# Substitutions in an antibody Fv against ribonuclease VapC

The target is ribonuclease VapC from Gammaproteobacteria. Its site is a mostly helical surface with adjoining loops, where glutamates and arginines lie among a few nonpolar side chains.

Target sequence: MTGFMLDTDISSYIIRRRPAALAEKFQKHADSLCVSVMTAAELRFGAEKAGRPQLVELVEGFLERLAILDWTDGVCAHYARIRSALEQAGKPIGNMDLLIAAHAVSQRMTLVTNNLRHFAHVPGLKSEVWS

Starting Fv: VH: EVQLQESGPSLVKPSQTLSLTCSVTGDSITRGIWSWIRKFPGNKLEYMGYIIYSGKTNYHPSLKSRISITRDTSKNQYYLQLNSVTTEDTATYYCARGPSGYWGQGTSVTVSS VL: DIVLTQSPATLSVTPGDSVSLSCRASQSVSDFLHWYQQKSHESPRLLIKYASESMSGIPSRFSGSGSGTDFTLSINSVETEDFGMYFCQQTHGNVITFGGGTKLEIK

Predicted starting complex, target first:
């Protein structure tokens, strides 16, 4: 059973058409992809902060094409275990990245990211690069 | 299918406030970005501003002191208010989905005494 | 503000001709350049988004090209329903701007 969750960074590249070929690949496969609601929140925050109408349009267009998965109570135990392991190893990651990683683990999904090393020490997380 | 329809007065006196309504069907104004654009005599277009899904607004700098864009999500409508109008505000006013996308039919507004 | 200069201001053609309309930006807008058609007594209709992406339902005779500062809308074999105004719009900058338009009219 295999599923793919896009992280915020790869989503941002797709949204900004960097490169345009990546946006086209996403368009072809969007029905089989998802994001965490945490990624949706981060993307909407970035668009609101920038105050740029084109970015708002691109973010909303991206989010309309794929499934946005809720971060539920069932993710909490995965979050706690992962956070504890990372802190014990001296390898903490940012809070929002941690929420997204725990979400991917809880759903048994492969996290798609351009920052493999950023997530390398997350226990139980499968990740890969799409480019 | 998204449809937008402008409504409001066709004649406004100088120094008064121009108030227009955009009625939206086929999509919710709680999603995306919703704009006001005007076309002057002589075919010049000006992007006036927008309201996004959160209610946050952004306005053309030249209009910032006199423009207000608001909404009523229960009616699926959003509004333009332009204060202290002059004859230079005579234009066709359009509401539109997105910064680039679908436009309403437009409503002609003349500012004249 | 990013200024968009459209040329020519007026283009008189016979149905069946092929034409090109120019839009030049005062600074790079990447591919965030869009083309609209406005016929008499109608609202503007988006033809081309992101320089070259045709909108659904737009006849294949319309195509867009360019990036950065120089953009072209091409109409291959103009039809009578194509006469009207054409505007370019950029959405790259903080302030969205339009070109002055090109009037396509029958010769």
């Amino acid at each position: 059973m295999t599923g793919f969750m896009l992280d915020t960074d790869i989503s941002s590249y797709i949204i900004r058409r960097r490169p345009a070929a990546l946006a086209e690949k996403f368009q072809k496969h969007a029905d089989s992809l998802c994001v965490s609601v945490m990624t949706a929140a981060e993307l909407r925050f970035g668009a609101e902060k920038a105050g740029r109408p084109q970015l708002v349009e691109l973010v909303e267009g991206f989010l309309e094409r794929l499934a946005i998965l809720d971060w539920t109570d069932g993710v909490c135990a995965h979050y706690a275990r992962i956070r504890s392991a990372l802190e014990q190893a001296g390898k903490p990651i940012g809070n929002m990245d941690l929420l997204i990683a725990a979400h991917a683990v809880s759903q048994r999904m492969t996290l798609v990211t351009n920052n493999l090393r950023h997530f390398a020490h997350v226990p139980g997380l499968k990740s890969e690069v799409w480019s | 299918e998204v449809q937008l329809q402008e409504s409001g007065p066709s004649l406004v006196k100088p120094s008064q406030t121009l108030s227009l309504t955009c009625s939206v069907t086929g999509d919710s104004i709680t999603r995306g970005i919703w704009s006001w654009i005007r076309k002057f005599p002589g075919n010049k277009l000006e992007y006036m501003g927008y309201i996004i899904y959160s209610g946050k607004t952004n306005y053309h700098p030249s209009l910032k002191s006199r423009i207000s864009i608001t909404r009523d999500t229960s009616k699926n409508q959003y509004y333009l208010q332009l204060n202290s109008v002059t004859t230079e505000d005579t234009a066709t006013y359009y509401c539109a989905r997105g910064p680039s996308g679908y436009w309403g039919q437009g409503t002609s507004v003349t500012v004249s005494s | 503000d990013i200024v968009l200069t459209q040329s020519p201001a007026t283009l008189s053609v016979t149905p069946g001709d092929s034409v090109s309309l120019s839009c030049r930006a005062s600074q790079s807008v990447s591919d965030f350049l869009h083309w609209y058609q406005q016929k008499s007594h109608e609202s503007p209709r988006l033809l081309i988004k992101y320089a070259s992406e045709s909108m659904s339902g737009i006849p294949s005779r319309f195509s867009g090209s360019g990036s950065g500062t120089d953009f072209t809308l091409s109409i291959n074999s103009v039809e009578t329903e194509d006469f009207g105004m054409y505007f370019c719009q950029q959405t790259h900058g903080n302030v969205i701007t339009f070109g002055g338009g090109t009037k396509l009219e029958i010769k």

All structures and binding outcomes here are computer predictions, not measurements. Residues are numbered sequentially along each chain, and binder residues are marked VH or VL. Each step alters the running best, which is initially the starting Fv.

Step 1. Problem: What does VL S30E, in CDR-L1, do to the complex? Solution: Predicted binding is essentially unchanged, and the substitution is not kept. Neither serine nor glutamate makes a lasting contact with the target. Elsewhere, VH Ile52 loses its packing against target Glu48, at no evident cost.

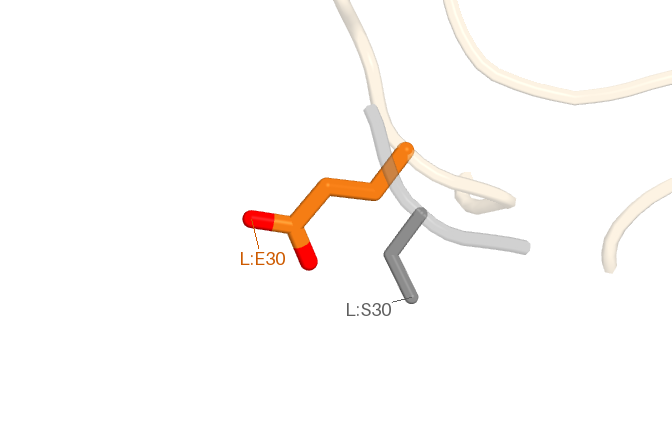
VL S30E is shown with the old side chain gray and the new one orange; target residues, blue in close-ups, are too distant to appear here. The close-ups each come from a single predicted structure, whose polar contacts are dashed; only those that persist from model to model count as bonds in the text.

Step 2. Problem: How does VH P99T, in CDR-H3, fare? Solution: It ranks lower, so proline stays. The proline ring rests against target Pro53 and Glu57, whereas the threonine variant cannot be placed reliably. Proline may supply both a snug surface and a backbone restraint that shapes the loop.

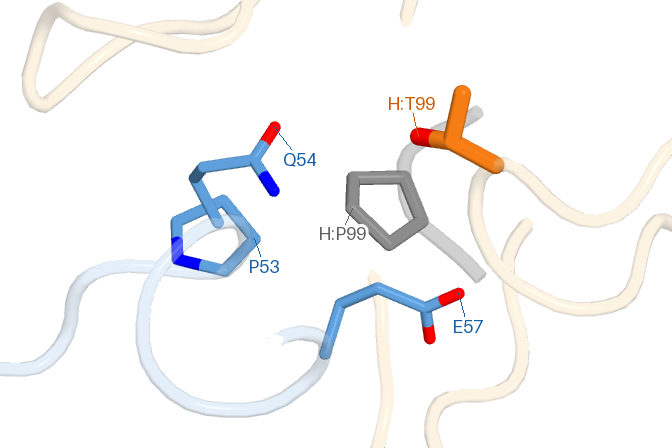
VH P99T is overlaid on the earlier design's pose, with target Pro53, Gln54 and Glu57.

Step 3. Problem: VH Y50D trades an aromatic ring in CDR-H2 for a short acid. What follows? Solution: It is predicted to boost binding greatly and becomes the running best. Tyrosine hydrogen bonds to the backbone of target Gly51 and lies against Pro53, while aspartate only grazes Pro53. Elsewhere, hydrogen bonds form from the VH Gly32 backbone to target Glu60 and from VH Ser100 to target Glu57, and VH Asn58 meets target Pro53. VH Arg97 loses its salt bridge to target Glu57, and VL Tyr50 its hydrogen bond to target Gln54. Removing the ring plausibly lets the surrounding loops settle more favorably.

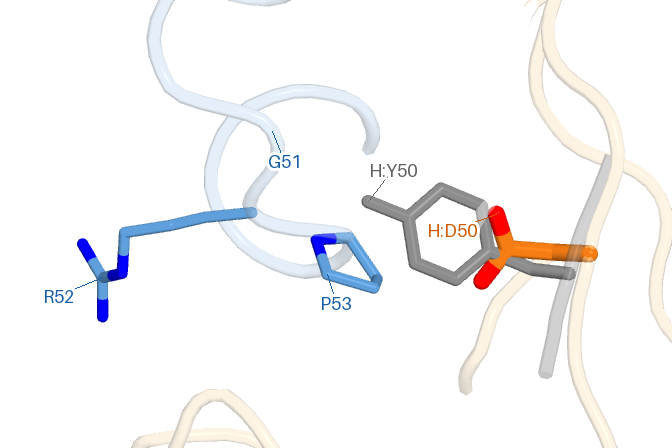
VH Y50D appears beside target Gly51, Arg52 and Pro53.

Step 4. Problem: What is the effect of VH Y53L, also in CDR-H2? Solution: Predicted binding is sharply reduced, and tyrosine is retained. It hydrogen bonds to the backbone of target Arg44 and lies across Arg44, Val56 and Glu60. The leucine variant has no dependable placement, perhaps because it lacks both the broad ring and the hydroxyl.

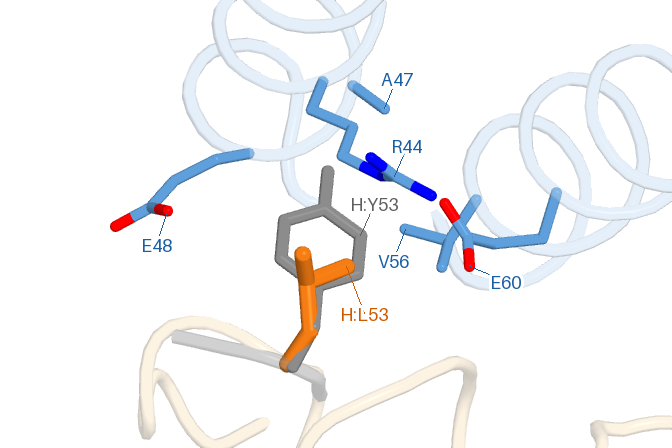
VH Y53L is superimposed on the earlier pose, near target Arg44, Val56 and Glu60.

Step 5. Problem: VL F32W enlarges an aromatic side chain in CDR-L1. How does it rank? Solution: It ranks about level with the running best and is not adopted. Tryptophan preserves phenylalanine's packing against target Gln54 and Leu58 and also reaches Arg52. VH Pro99 and VL Tyr50 gain contacts with target Gln54, but VH Asn58 leaves target Pro53, and VH Ser100 and VL Lys49 release target Glu57. The gains and losses appear to cancel.

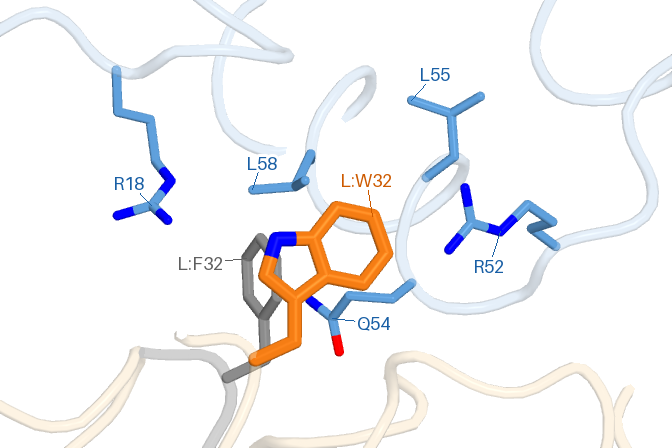
VL F32W is drawn with target residues including Arg52, Gln54 and Leu58.

Step 6. Problem: What happens with VL F32R at the same position? Solution: It is predicted to destabilize the complex severely and is discarded. Phenylalanine's fit against target Gln54 and Leu58 gives way to an uncertain binding arrangement. Since tryptophan is tolerated, the position seems to prefer an aromatic face, and a positive charge may also be unwelcome near target Arg18.

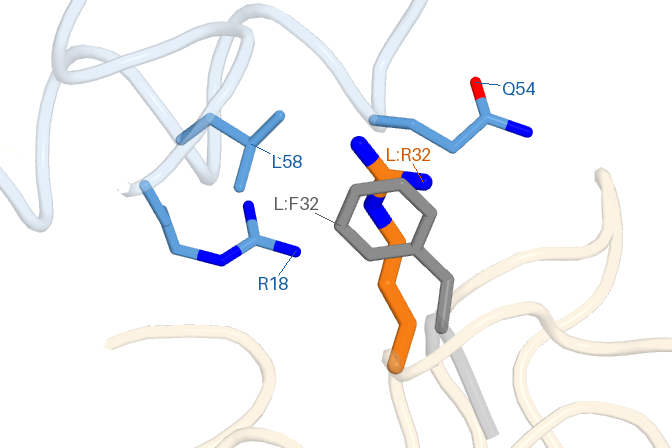
VL F32R is shown with target Arg18, Gln54 and Leu58.

Step 7. Problem: VH N58T exchanges one small polar residue for another in CDR-H2. What results? Solution: The variant ranks far lower, so asparagine remains. Asparagine touches target Pro53, and no trustworthy pose emerges with threonine. That contact alone hardly explains the drop, since it disappears without penalty in step 5. Threonine's branching near the backbone might disturb the local shape.

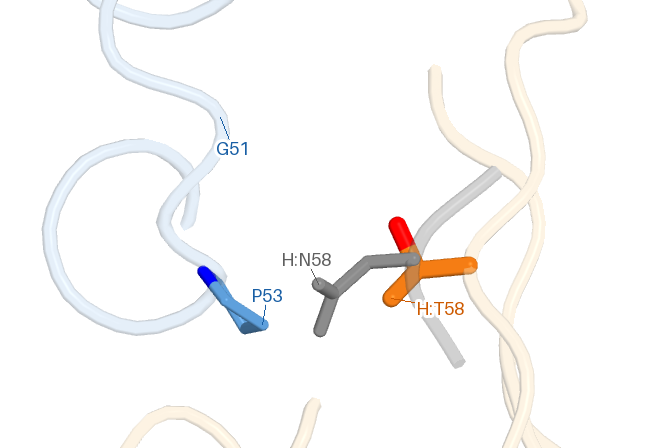
VH N58T appears with target Gly51 and Pro53.

Step 8. Problem: How does the complex respond to VL Y50W in CDR-L2? Solution: The substitution is predicted to be very harmful and is dropped. In the running best, tyrosine sits against target Arg17 and Leu58. The tryptophan variant's placement is unresolved, and its larger ring system may not fit this space.

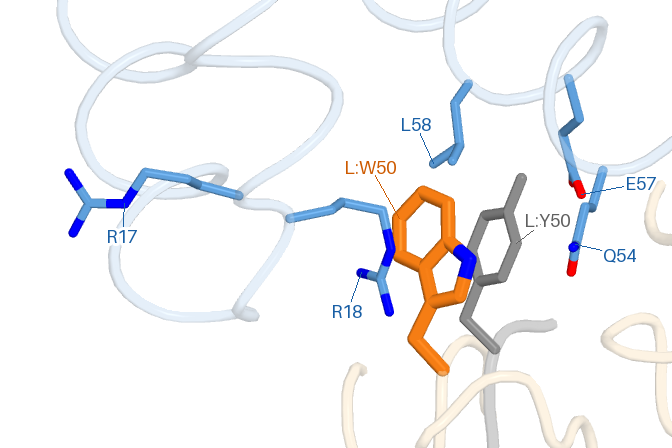
VL Y50W is pictured among target Arg17, Arg18, Gln54, Glu57 and Leu58.

Step 9. Problem: VH I52T puts a hydroxyl into CDR-H2. What is the outcome? Solution: It is predicted to diminish binding greatly, and isoleucine stays. Isoleucine nestles against target Glu48 and Val56, while the variant cannot be positioned with confidence. Threonine is similarly branched but smaller and more polar, so it probably covers this patch poorly.

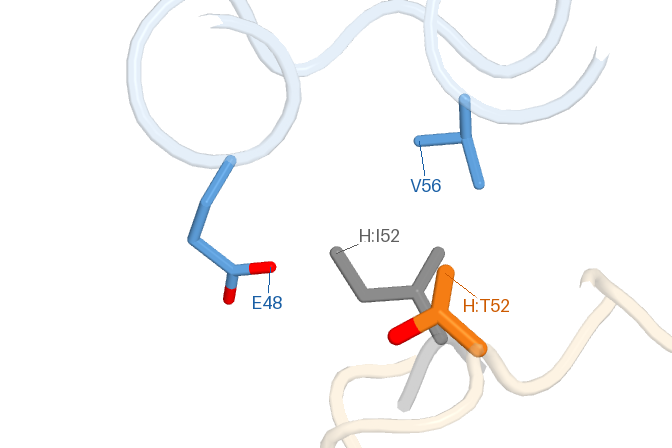
VH I52T is shown beside target Glu48 and Val56.

Step 10. Problem: What does VL S30E do now that VH Y50D is present? Solution: Predicted binding is improved, and this design becomes the running best. Again, neither serine nor glutamate holds a steady target contact. VL Tyr50 regains its hydrogen bond to target Gln54, while VH Ser100 loses its bond to target Glu57. These contacts do not clearly explain the gain, though longer-range attraction to target Arg18 is possible. The contrast with step 1 suggests that a substitution's effect depends on its background.

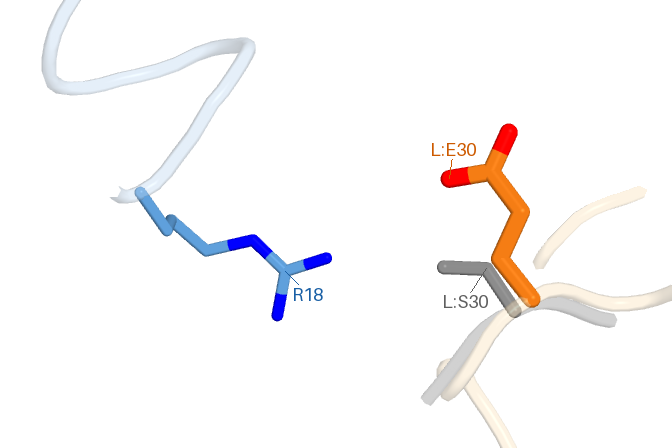
VL S30E is drawn with target Arg18.

Step 11. Problem: How does VH R31P, in CDR-H1, compare with the running best? Solution: It ranks lower and is not kept. Arginine only brushes target Glu60, and proline makes similarly faint contact with Arg44 and Glu60. VH Tyr53 even gains a hydrogen bond to the target Glu48 backbone, so the contacts leave the decline unexplained. Losing a positive charge near target Glu60 and Glu64, or restricting the loop, could contribute.

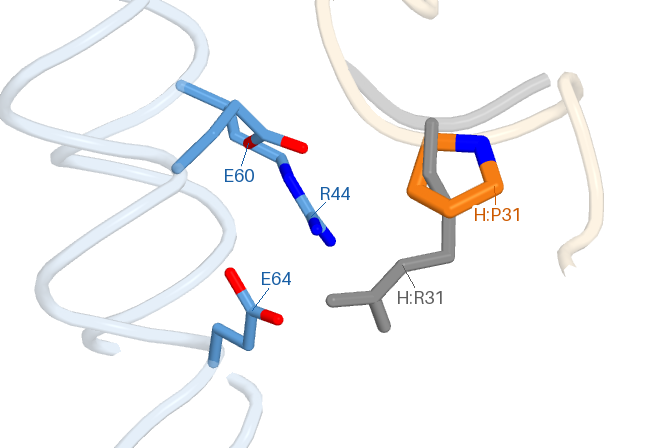
VH R31P appears with target Arg44, Glu60 and Glu64.

Step 12. Problem: VH Y53R places a positive side chain near target Glu60. What follows? Solution: Predicted binding is greatly reduced, leaving the running best as it is. Tyrosine spans target Arg44, Val56 and Glu60 and bonds to the Arg44 backbone, whereas arginine yields no reliable pose. Repulsion from target Arg44 is possible, but neutral leucine also fares badly, which points to a need for tyrosine's shape and hydrogen bonding.

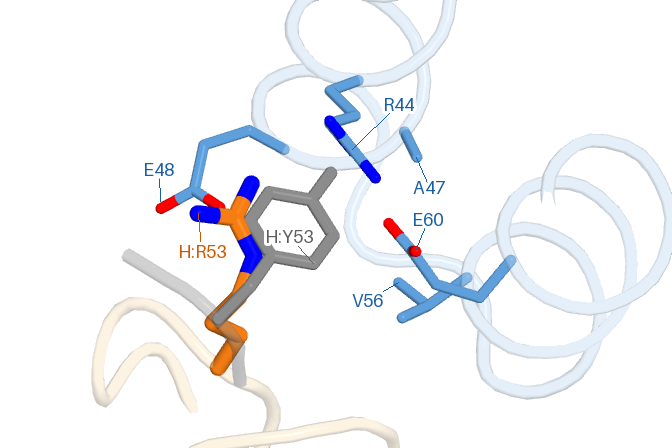
VH Y53R is shown among target Arg44, Ala47, Glu48, Val56 and Glu60.

Step 13. Problem: What comes of VH I52H in CDR-H2? Solution: It is predicted to destabilize the complex strongly and is set aside. Histidine keeps isoleucine's contact with target Val56 but not with Glu48. Salt bridges form from VH Lys56 to target Glu48 and from VH Arg97 to target Glu57, and the VH Ile33 backbone bonds to that same Glu57. However, VH Ile33 comes off target Pro53, and the hydrogen bonds from VH Gly32 to target Glu60 and VH Tyr53 to target Arg44 vanish. Added charge pairs apparently cannot make up for the disturbed fit.

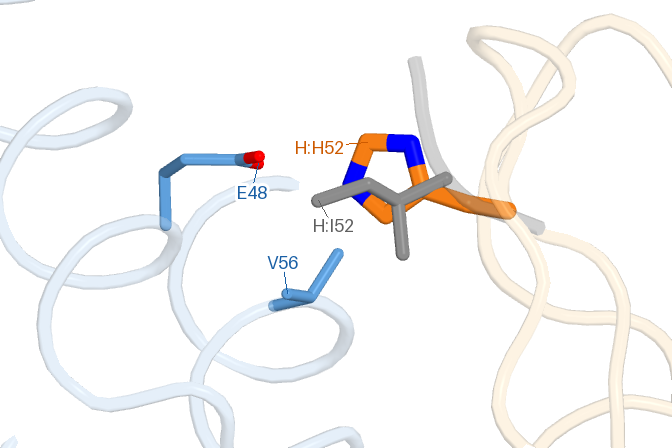
VH I52H is pictured next to target Glu48 and Val56.

Step 14. Problem: How does VH I52T fare with VL S30E in place? Solution: It again ranks far lower and is rejected. Isoleucine's packing against target Glu48 and Val56 is once more replaced by an uncertain pose. Together with histidine, this suggests that the position needs nonpolar bulk of a particular shape.

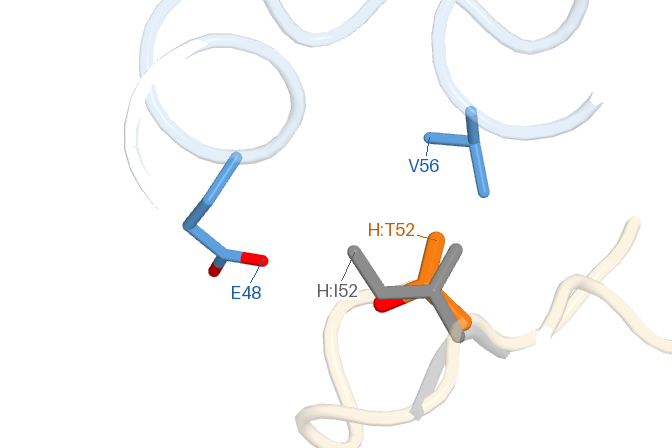
VH I52T is drawn alongside target Glu48 and Val56.

Step 15. Problem: VH I33T makes the same chemical exchange in CDR-H1. What is its effect? Solution: It is predicted to be harmful, so isoleucine is retained. Isoleucine contacts target Pro53 and Val56. Threonine keeps Pro53 but trades Val56 for Glu57, to which it hydrogen bonds through both backbone and side chain. VH Asp50 closes on target Pro53 and VH Arg97 pairs with target Glu57, while VH Gly32 loses its bond to target Glu60. Covering the valine and holding that backbone bond seem to be worth more than the new contacts.

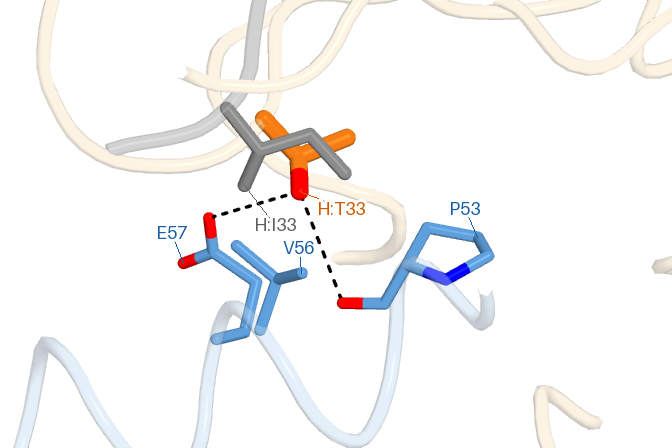
VH I33T appears with target Pro53, Val56 and Glu57.

Step 16. Problem: What happens when VH P99Y brings an aromatic ring into CDR-H3? Solution: The design ranks far lower and is not carried forward. Proline fits against target Pro53 and Glu57, but the tyrosine variant has no well-defined placement. As with threonine, the loop loses a restraint, and crowding by the large ring may explain the steeper fall.

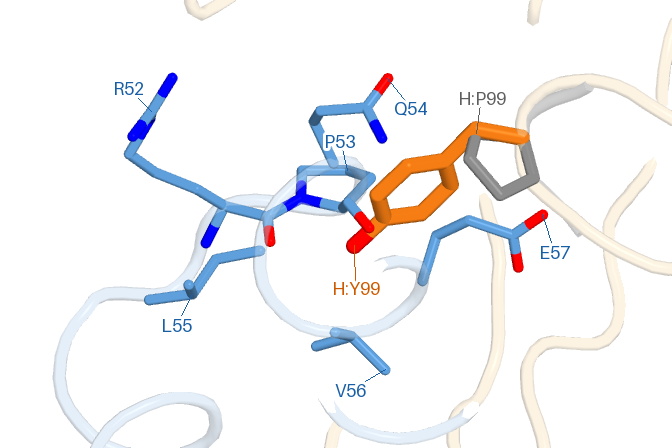
VH P99Y is laid over the earlier pose, with target Arg52 through Glu57.

Step 17. Problem: VH S54L adds nonpolar surface to CDR-H2. How does it rank? Solution: It is predicted to diminish binding severely, and serine stays. Serine hydrogen bonds to target Glu48, which a leucine side chain cannot do. The variant's pose is uncertain, but a bulky hydrocarbon is probably a poor neighbor for that carboxylate.

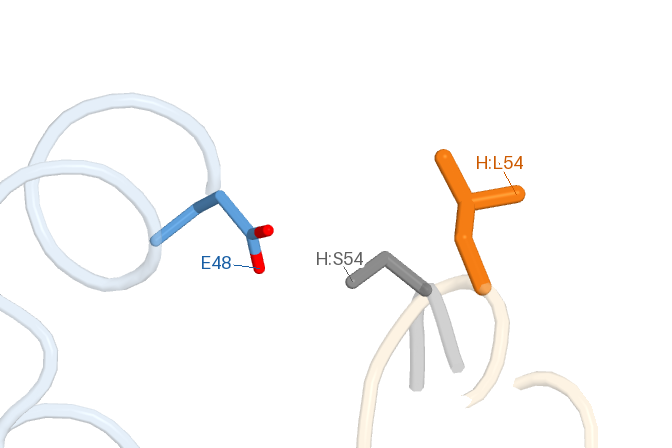
VH S54L is shown beside target Glu48.

The best design overall is VH Y50D/VL S30E, which ranks far higher than the start and has a confidently predicted interface.

Final sequence: VH: EVQLQESGPSLVKPSQTLSLTCSVTGDSITRGIWSWIRKFPGNKLEYMGDIIYSGKTNYHPSLKSRISITRDTSKNQYYLQLNSVTTEDTATYYCARGPSGYWGQGTSVTVSS VL: DIVLTQSPATLSVTPGDSVSLSCRASQSVEDFLHWYQQKSHESPRLLIKYASESMSGIPSRFSGSGSGTDFTLSINSVETEDFGMYFCQQTHGNVITFGGGTKLEIK

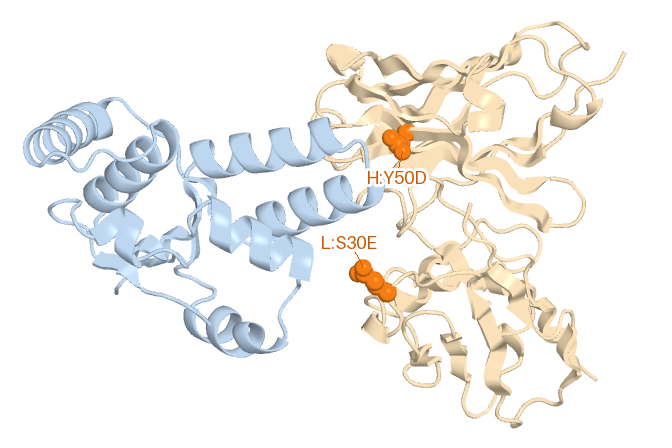
The whole final complex shows the target in pale blue and the binder in pale orange, with the VH Y50D/VL S30E side chains as orange spheres.

The predictions favor a binder that covers target Pro53, Val56 and Leu58 with closely fitting side chains. That means aliphatic bulk at VH Ile33 and Ile52, a compact ring at VH Pro99, and an aromatic residue at VL position 32. VH Tyr53 supplies both a broad face and a hydrogen bond to the target Arg44 backbone, while small, polar VH Ser54 suits target Glu48. VL Tyr50 and Thr91 hydrogen bond to target Gln54.

Salt bridges surround this core, joining VH Arg97 to target Glu64, VL Asp31 to target Arg18 and VL Lys49 to target Glu57, although no step tests them directly. Aspartate is favored over tyrosine at VH position 50 and, in that background, glutamate over serine at VL position 30, apparently through indirect effects.

The predictions argue against polar replacements for VH Ile33 and Ile52, arginine at VH position 53 or VL position 32, and extra bulk at VH Ser54 or VL Tyr50. They also favor keeping VH Arg31, Tyr53, Asn58 and Pro99. On this surface, added hydrogen bonds and salt bridges are not expected to help when they come at the expense of the existing fit.